Mutational analysis of a nanobody modelled against a BolA-like protein

The target was a BolA-like protein from Metakinetoplastina, with the sequence: MFRMTRLRMAITAADIEAKLRNSEKLKPVHGVKVVDVSGGCGSFFNITVTSAAFRDRSLVQQHRLVNEVLKGEIPLIHGFSLTTKVE

The starting nanobody, numbered sequentially along the chain, was: QVQLQESGGGLVQAGGSLRLSCAASGSLEGLVANDWDRQAPGKQRELVATISSGGRTDYADSVKGRFTISRDNAKNTVYLQMNSLKPEDTAVYYCNAMLQISPRTLATYWGQGTQVTVSS

Here is the predicted structure of the unmutated complex.
Amino acid sequence: MFRMTRLRMAITAADIEAKLRNSEKLKPVHGVKVVDVSGGCGSFFNITVTSAAFRDRSLVQQHRLVNEVLKGEIPLIHGFSLTTKVE
Amino acid sequence: QVQLQESGGGLVQAGGSLRLSCAASGSLEGLVANDWDRQAPGKQRELVATISSGGRTDYADSVKGRFTISRDNAKNTVYLQMNSLKPEDTAVYYCNAMLQISPRTLATYWGQGTQVTVSS
């Protein structure tokens, strides 16, 4: 069993935040908060996104929209918790 | 936490079949959906199939009629039955579990993936 820290691509909370803030699919983005809750190992994150793009979508649809934005990062992590707000 | 392990991938000839398994460990309280995604080299990751906690399923157009998603709640395992496989189905297949942990919060956990290679 390998250590939970991966050398290949240590994804940071800042990396995820930048991806979410700059996404055309989530525009307009009103707020992003990302916290690494895996002790700095970059394997699990708590994410809050405030975006008008979530309007008229179910919770699962909102989550899948964020999954699409983070498709390059998801293979490098175990998961995330996502809180969504419309504003 | 929830851990997911995919299995059942491998090399198969076109027209063949495989069944992928996604075994979950940990608590699945709040489960709302399981997905199978795939990603071929140089291609975008795509949703292949989904099953809700209530058992409703949906599929990408490219796999309708050939793939079937199912879940065995006693074993905490999700399956993807893949029939009539084509070379275009070659990809790493990933499963997930989405759990609602509060009114506006889902937790999503992903497996590490299993390789499916379809040869002509």

All structures were predicted, and every verdict on binding was computed from their interfaces rather than measured.

The first mutant, I101H/P103M/T105F/L106I, altered CDR3. Ile101 and Pro103 only grazed the target, Thr105 contacted target Leu82 and hydrogen-bonded to Thr83, and Leu106 lay against target Leu59, Val60 and His63, pairing its backbone with Leu82. This was a far poorer predicted binder. No reliable binding mode emerged, and no single mutation could be blamed.

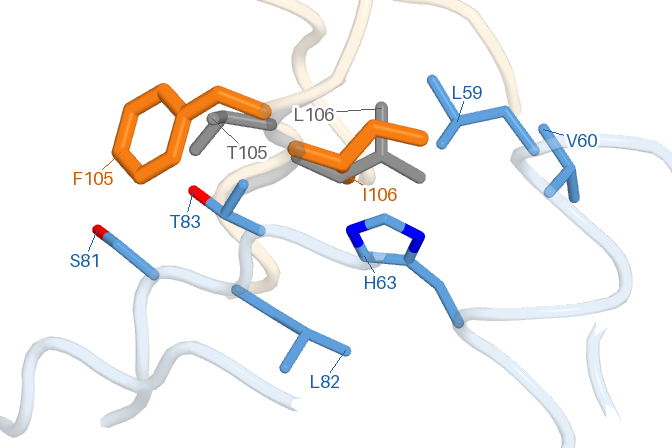
L106I and T105F near target Leu59, His63, Leu82 and Thr83, with old side chains gray, new ones orange and target residues blue. Only one of the repeated predictions is pictured each time, with dashes for its possible hydrogen bonds; the discussion ignores those that don't recur across predictions.

L106T alone changed the leucine that bridged the target's helix and strand. It came out far behind in the prediction. Thr106 kept the backbone pairing and hydrogen-bonded to target His63, but no longer reached Val60, while binder Thr105 lost its packing against target Leu82. In this setting, the polar bond apparently did not repay the lost hydrophobic contact.

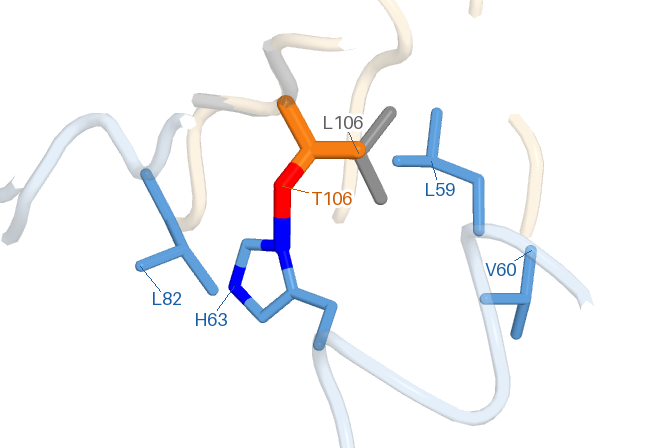
L106T with target Leu59, Val60, His63 and Leu82.

P103I/L106P/A107M/T108S also replaced Ala107, which rested on target Ser81, and Thr108, which hydrogen-bonded to target His63 and the Phe80 backbone. Predicted binding was much poorer, with no dependable placement. Proline lacks an amide hydrogen and may have broken the strand pairing, although its effect was not isolated here.

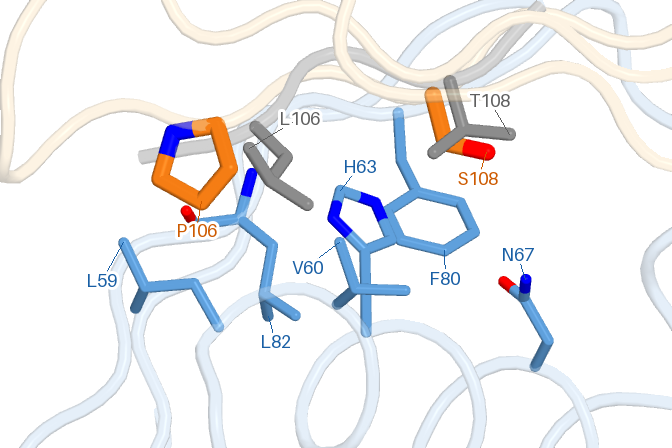
L106P and T108S with target His63, Phe80 and Leu82.

D35G/P103A/R104H/L106F combined CDR3 changes with replacement of Asp35 in CDR1, the salt-bridge partner of target Arg64. Binder Arg104 had paired its backbone with target Thr84 and lay beside the like-charged Lys85. The mutant fell far behind in the prediction and could not be docked confidently. Loss of the salt bridge and crowding by Phe106 were both possible causes.

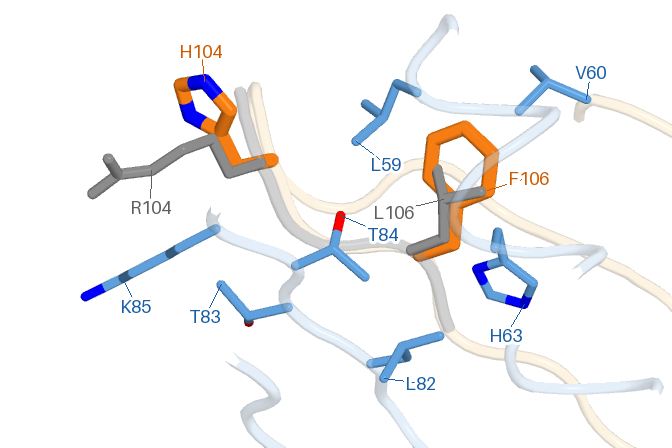
L106F and R104H with target Leu59, His63, Thr84 and Lys85.

I101R placed a charge where isoleucine had just brushed target Ser81. Predicted binding was essentially unchanged, and the parent sequence was kept. Arg101 found no lasting partner, suggesting that this side chain contributed little, although binder Arg104 left target Lys85 and Thr105 lost its packing on Leu82.

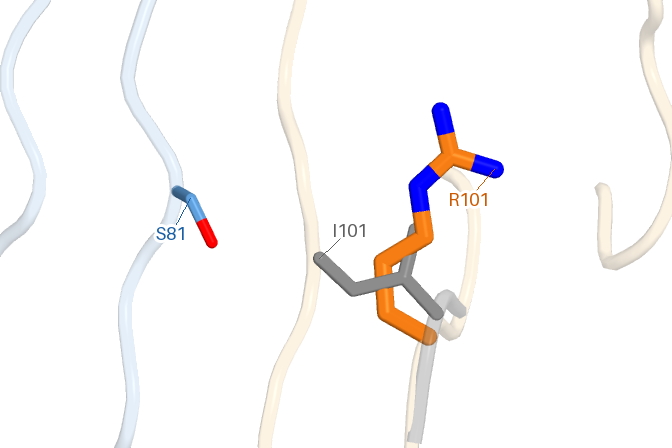
I101R with target Ser81.

T108Q lengthened the polar side chain that had touched and hydrogen-bonded to target His63. The result was a better predicted binder, which became the parent sequence. Gln108 kept the backbone bond to target Phe80, packed against that residue and hydrogen-bonded to Asn67. Its longer reach probably let it engage both helix and strand.

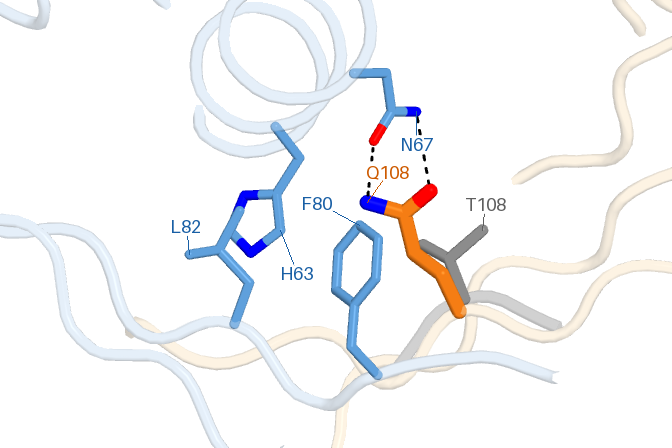
T108Q with target His63, Asn67 and Phe80.

T50N/M98L/T105N/Q108N shortened that glutamine and replaced Thr50 of CDR2, hydrogen-bonded to target Arg64; Met98 of CDR3, lightly touching the target helix; and Thr105, bonded to target Thr83. It came out well behind in the prediction. The side-chain bonds to target Arg64, Thr83 and Asn67 disappeared, and new ones, including Asn105 to the target Leu82 backbone, seemingly failed to compensate.

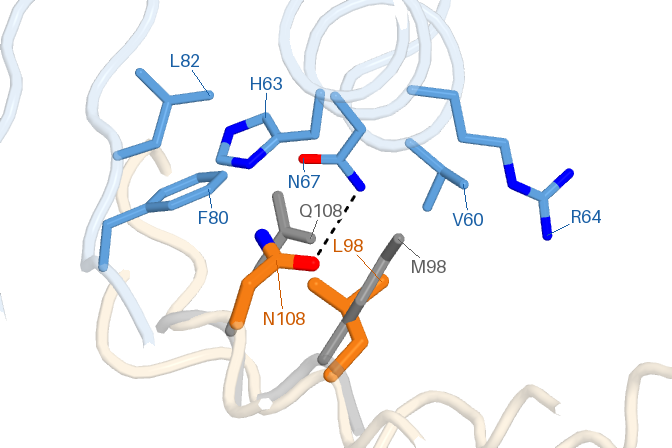
Q108N and M98L with target Val60, Arg64, Asn67 and Phe80.

Y109L exchanged the CDR3 tyrosine lying against target Phe44 for an aliphatic residue. The mutant was a poorer predicted binder. Leu109 still packed on Phe44, so the contacts offered no clear explanation.

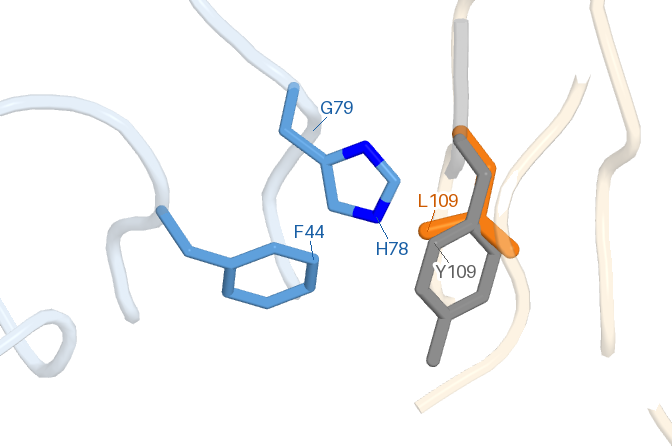
Y109L with target Phe44, His78 and Gly79.

L106T was then tested alongside Gln108, again replacing the leucine on target Leu59, Val60 and His63. This time it came out ahead in the prediction and was carried forward. Thr106 hydrogen-bonded to target His63 as before, but binder Met98 now packed on Val60 and His63, and the Arg104 backbone also bonded to His63. Met98 may have covered the surface that leucine vacated. The two L106T mutants differed only at position 108, so the value of threonine appeared to depend on that neighbour.

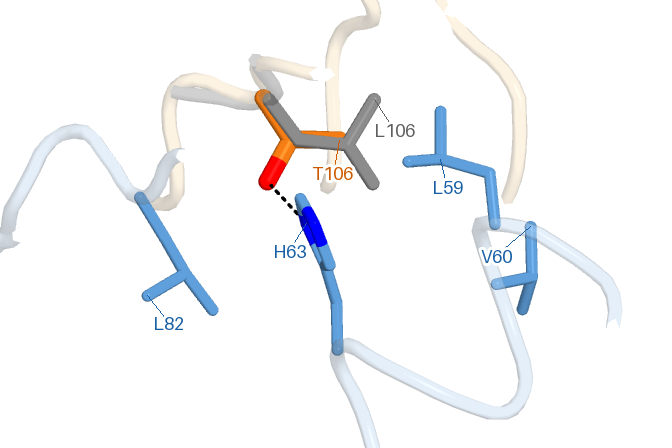
L106T in the Gln108 background, with target Leu59, Val60, His63 and Leu82.

V32D/D35L/T50N/T106L restored the leucine and replaced Val32 of CDR1, which touched target Val60, along with Asp35 and Thr50, both bonded to target Arg64. A much poorer predicted binder resulted. Positions 32, 35 and 50 all lost steady contact, and binder Met98 left the helix. Putting a charge beside a hydrophobic residue while removing the arginine's partners probably contributed.

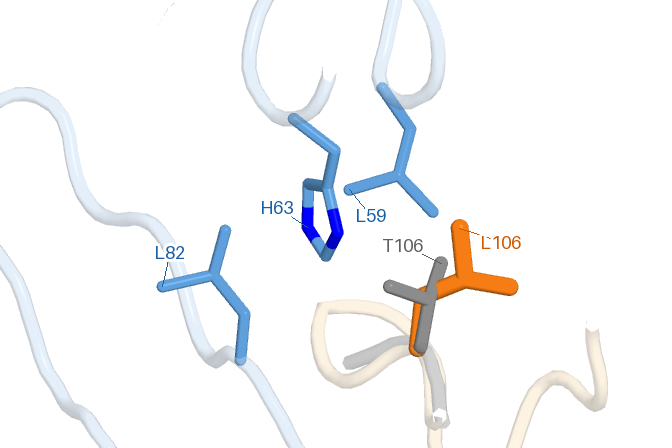
T106L with target Leu59, His63 and Leu82.

T105L removed the hydroxyl that hydrogen-bonded to target Thr83. The prediction placed it behind the parent sequence. Leu105 spread across target Ser81, Leu82 and Thr83 but could not form that bond, suggesting that a polar match mattered more here than added surface.

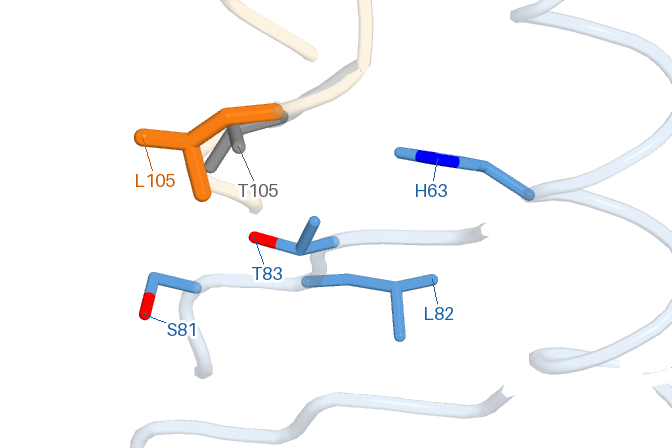
T105L with target Ser81, Leu82 and Thr83.

A33S/D35T/P103I/Y109I changed Ala33 of CDR1 and Pro103, which grazed target Arg64 and Leu59 respectively, together with the salt-bridging Asp35 and Tyr109 on target Phe44. This too was a poorer predicted binder. Ser33 hydrogen-bonded to Arg64, but the salt bridge and the bond from binder Thr50 were gone, while Ile109 stayed on Phe44. A neutral hydroxyl may have been an inadequate substitute for the carboxylate.

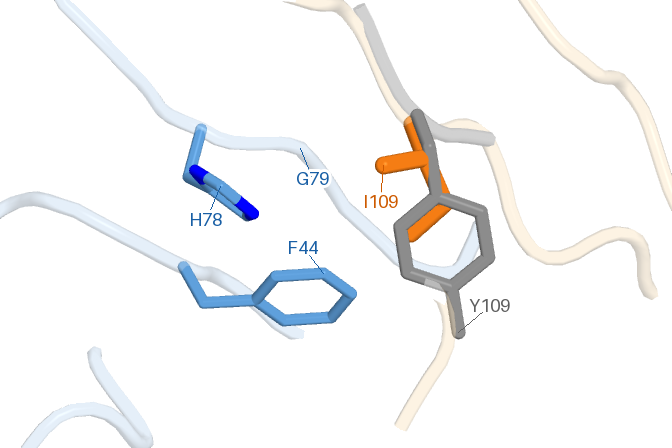
Y109I with target Phe44, His78 and Gly79.

L28I/M98E/R104N/Q108F altered Leu28 of CDR1, which had no steady contact; Met98, on target Val60 and His63; Arg104, backbone-bonded to target His63 and Thr84; and Gln108, bonded to target Asn67. It trailed by a wide margin in the prediction. Phe108 packed against target His63, Phe80 and Leu82, but Glu98 made no stable contact, and binder Val32, Asp35 and Thr50 lost their hold on the helix. The charge or the bulky ring may have displaced that face.

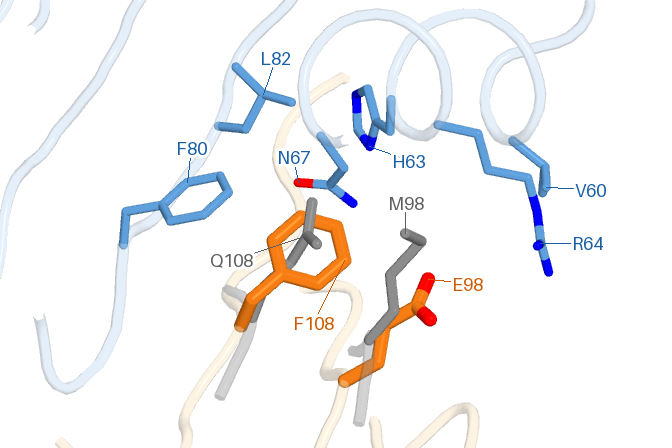
Q108F and M98E with target Val60, His63, Asn67 and Phe80.

T50N/R104G/T106P/Q108T replaced Thr50, a partner of target Arg64, and the residues whose backbones paired with target Thr84, Leu82 and Phe80. It was a far poorer predicted binder, without a trustworthy pose. A flexible glycine and a proline in the paired segment could each have disrupted it.

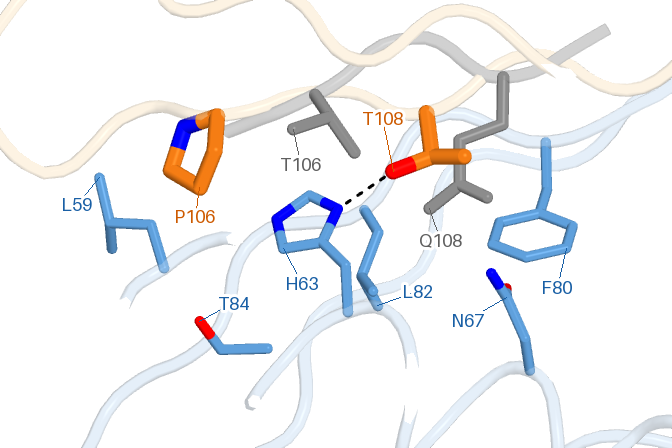
Q108T and T106P with target His63, Asn67, Phe80 and Leu82.

P103V changed a CDR3 residue that scarcely reached target Leu59. The mutant drew level in the prediction, and the parent sequence stood. Val103 was equally peripheral, which suggested that the proline ring was dispensable here.

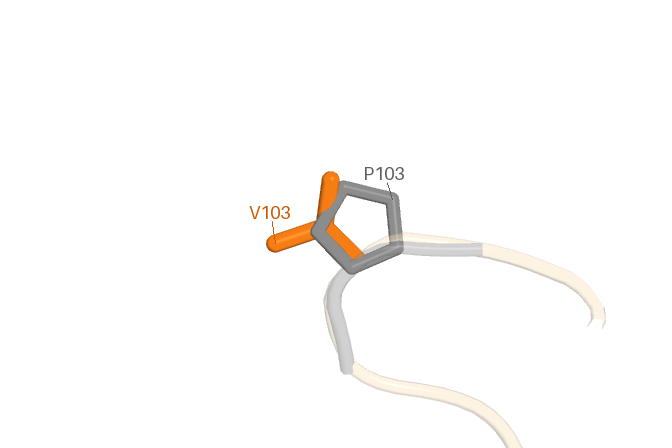
P103V, with no target residue close enough to be drawn.

T106P alone replaced the threonine bonded to target His63 and, through its backbone, to Leu82. Predicted binding was far poorer, and no convincing complex formed. This one proline was therefore sufficient to unsettle the model, probably by blocking backbone pairing as well as removing the hydroxyl.

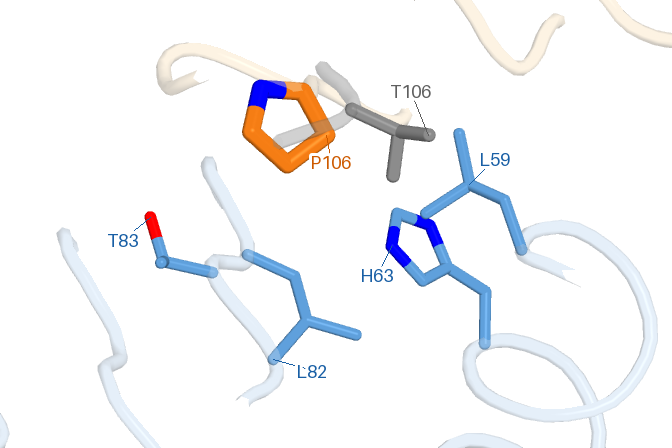
T106P with target Leu59, His63, Leu82 and Thr83.

A33G/Q100R/R104T/Y109M replaced Ala33, near target Arg64; Gln100 of CDR3, on target Leu59; Arg104, paired with target Thr84; and Tyr109, on target Phe44. It came out ahead in the prediction and was adopted. Gly33 made no steady contact and Met109 only light ones, while Arg100 stayed on Leu59 and Thr104 kept the backbone pairing. Binder Met98 gained packing on target Arg64 and Gln108 a bond to His63, although Thr50 lost its bond to Arg64. A closer fit to the helix may have helped, but no mutation could be credited individually.

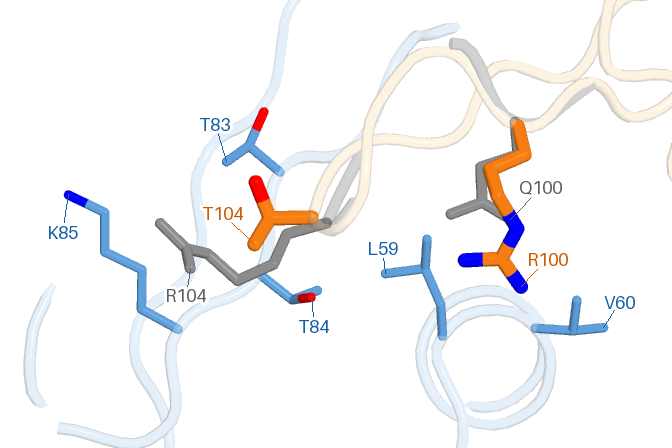
R104T and Q100R with target Leu59, Val60, Thr84 and Lys85.

That mutant was the best design overall and a far better predicted binder than the start, with a confidently modelled interface. It carried A33G/Q100R/R104T/L106T/T108Q/Y109M, giving the sequence: QVQLQESGGGLVQAGGSLRLSCAASGSLEGLVGNDWDRQAPGKQRELVATISSGGRTDYADSVKGRFTISRDNAKNTVYLQMNSLKPEDTAVYYCNAMLRISPTTTAQMWGQGTQVTVSS

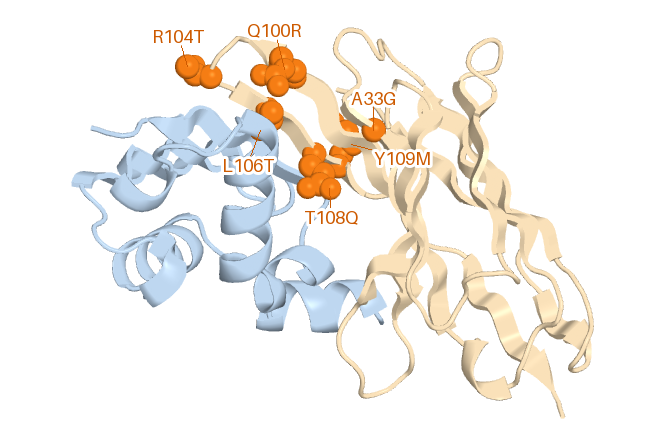
The final complex, with the target pale blue, the binder pale orange and side chains that differ from the start as orange spheres.

The predictions favored an extended CDR3 in which binder positions 104, 106, 108 and 110 paired their backbones with target Thr84, Leu82, Phe80 and His78. Along it they preferred threonine at 105 for target Thr83, a long amide at 108 for Asn67 and His63 and, once that glutamine was present, threonine at 106 for His63. The best models also kept a carboxylate at binder position 35 against target Arg64, hydrophobic Val32 and Met98 over target Val60, and framework Trp110 against target Ile74 and Phe80, although these were never varied alone. Binder positions 101 and 103 tolerated the single changes tried. The predictions argued against proline at 106, leucine at 105 or 109 and, less directly, against removing Asp35 or introducing acidic residues beside target Val60.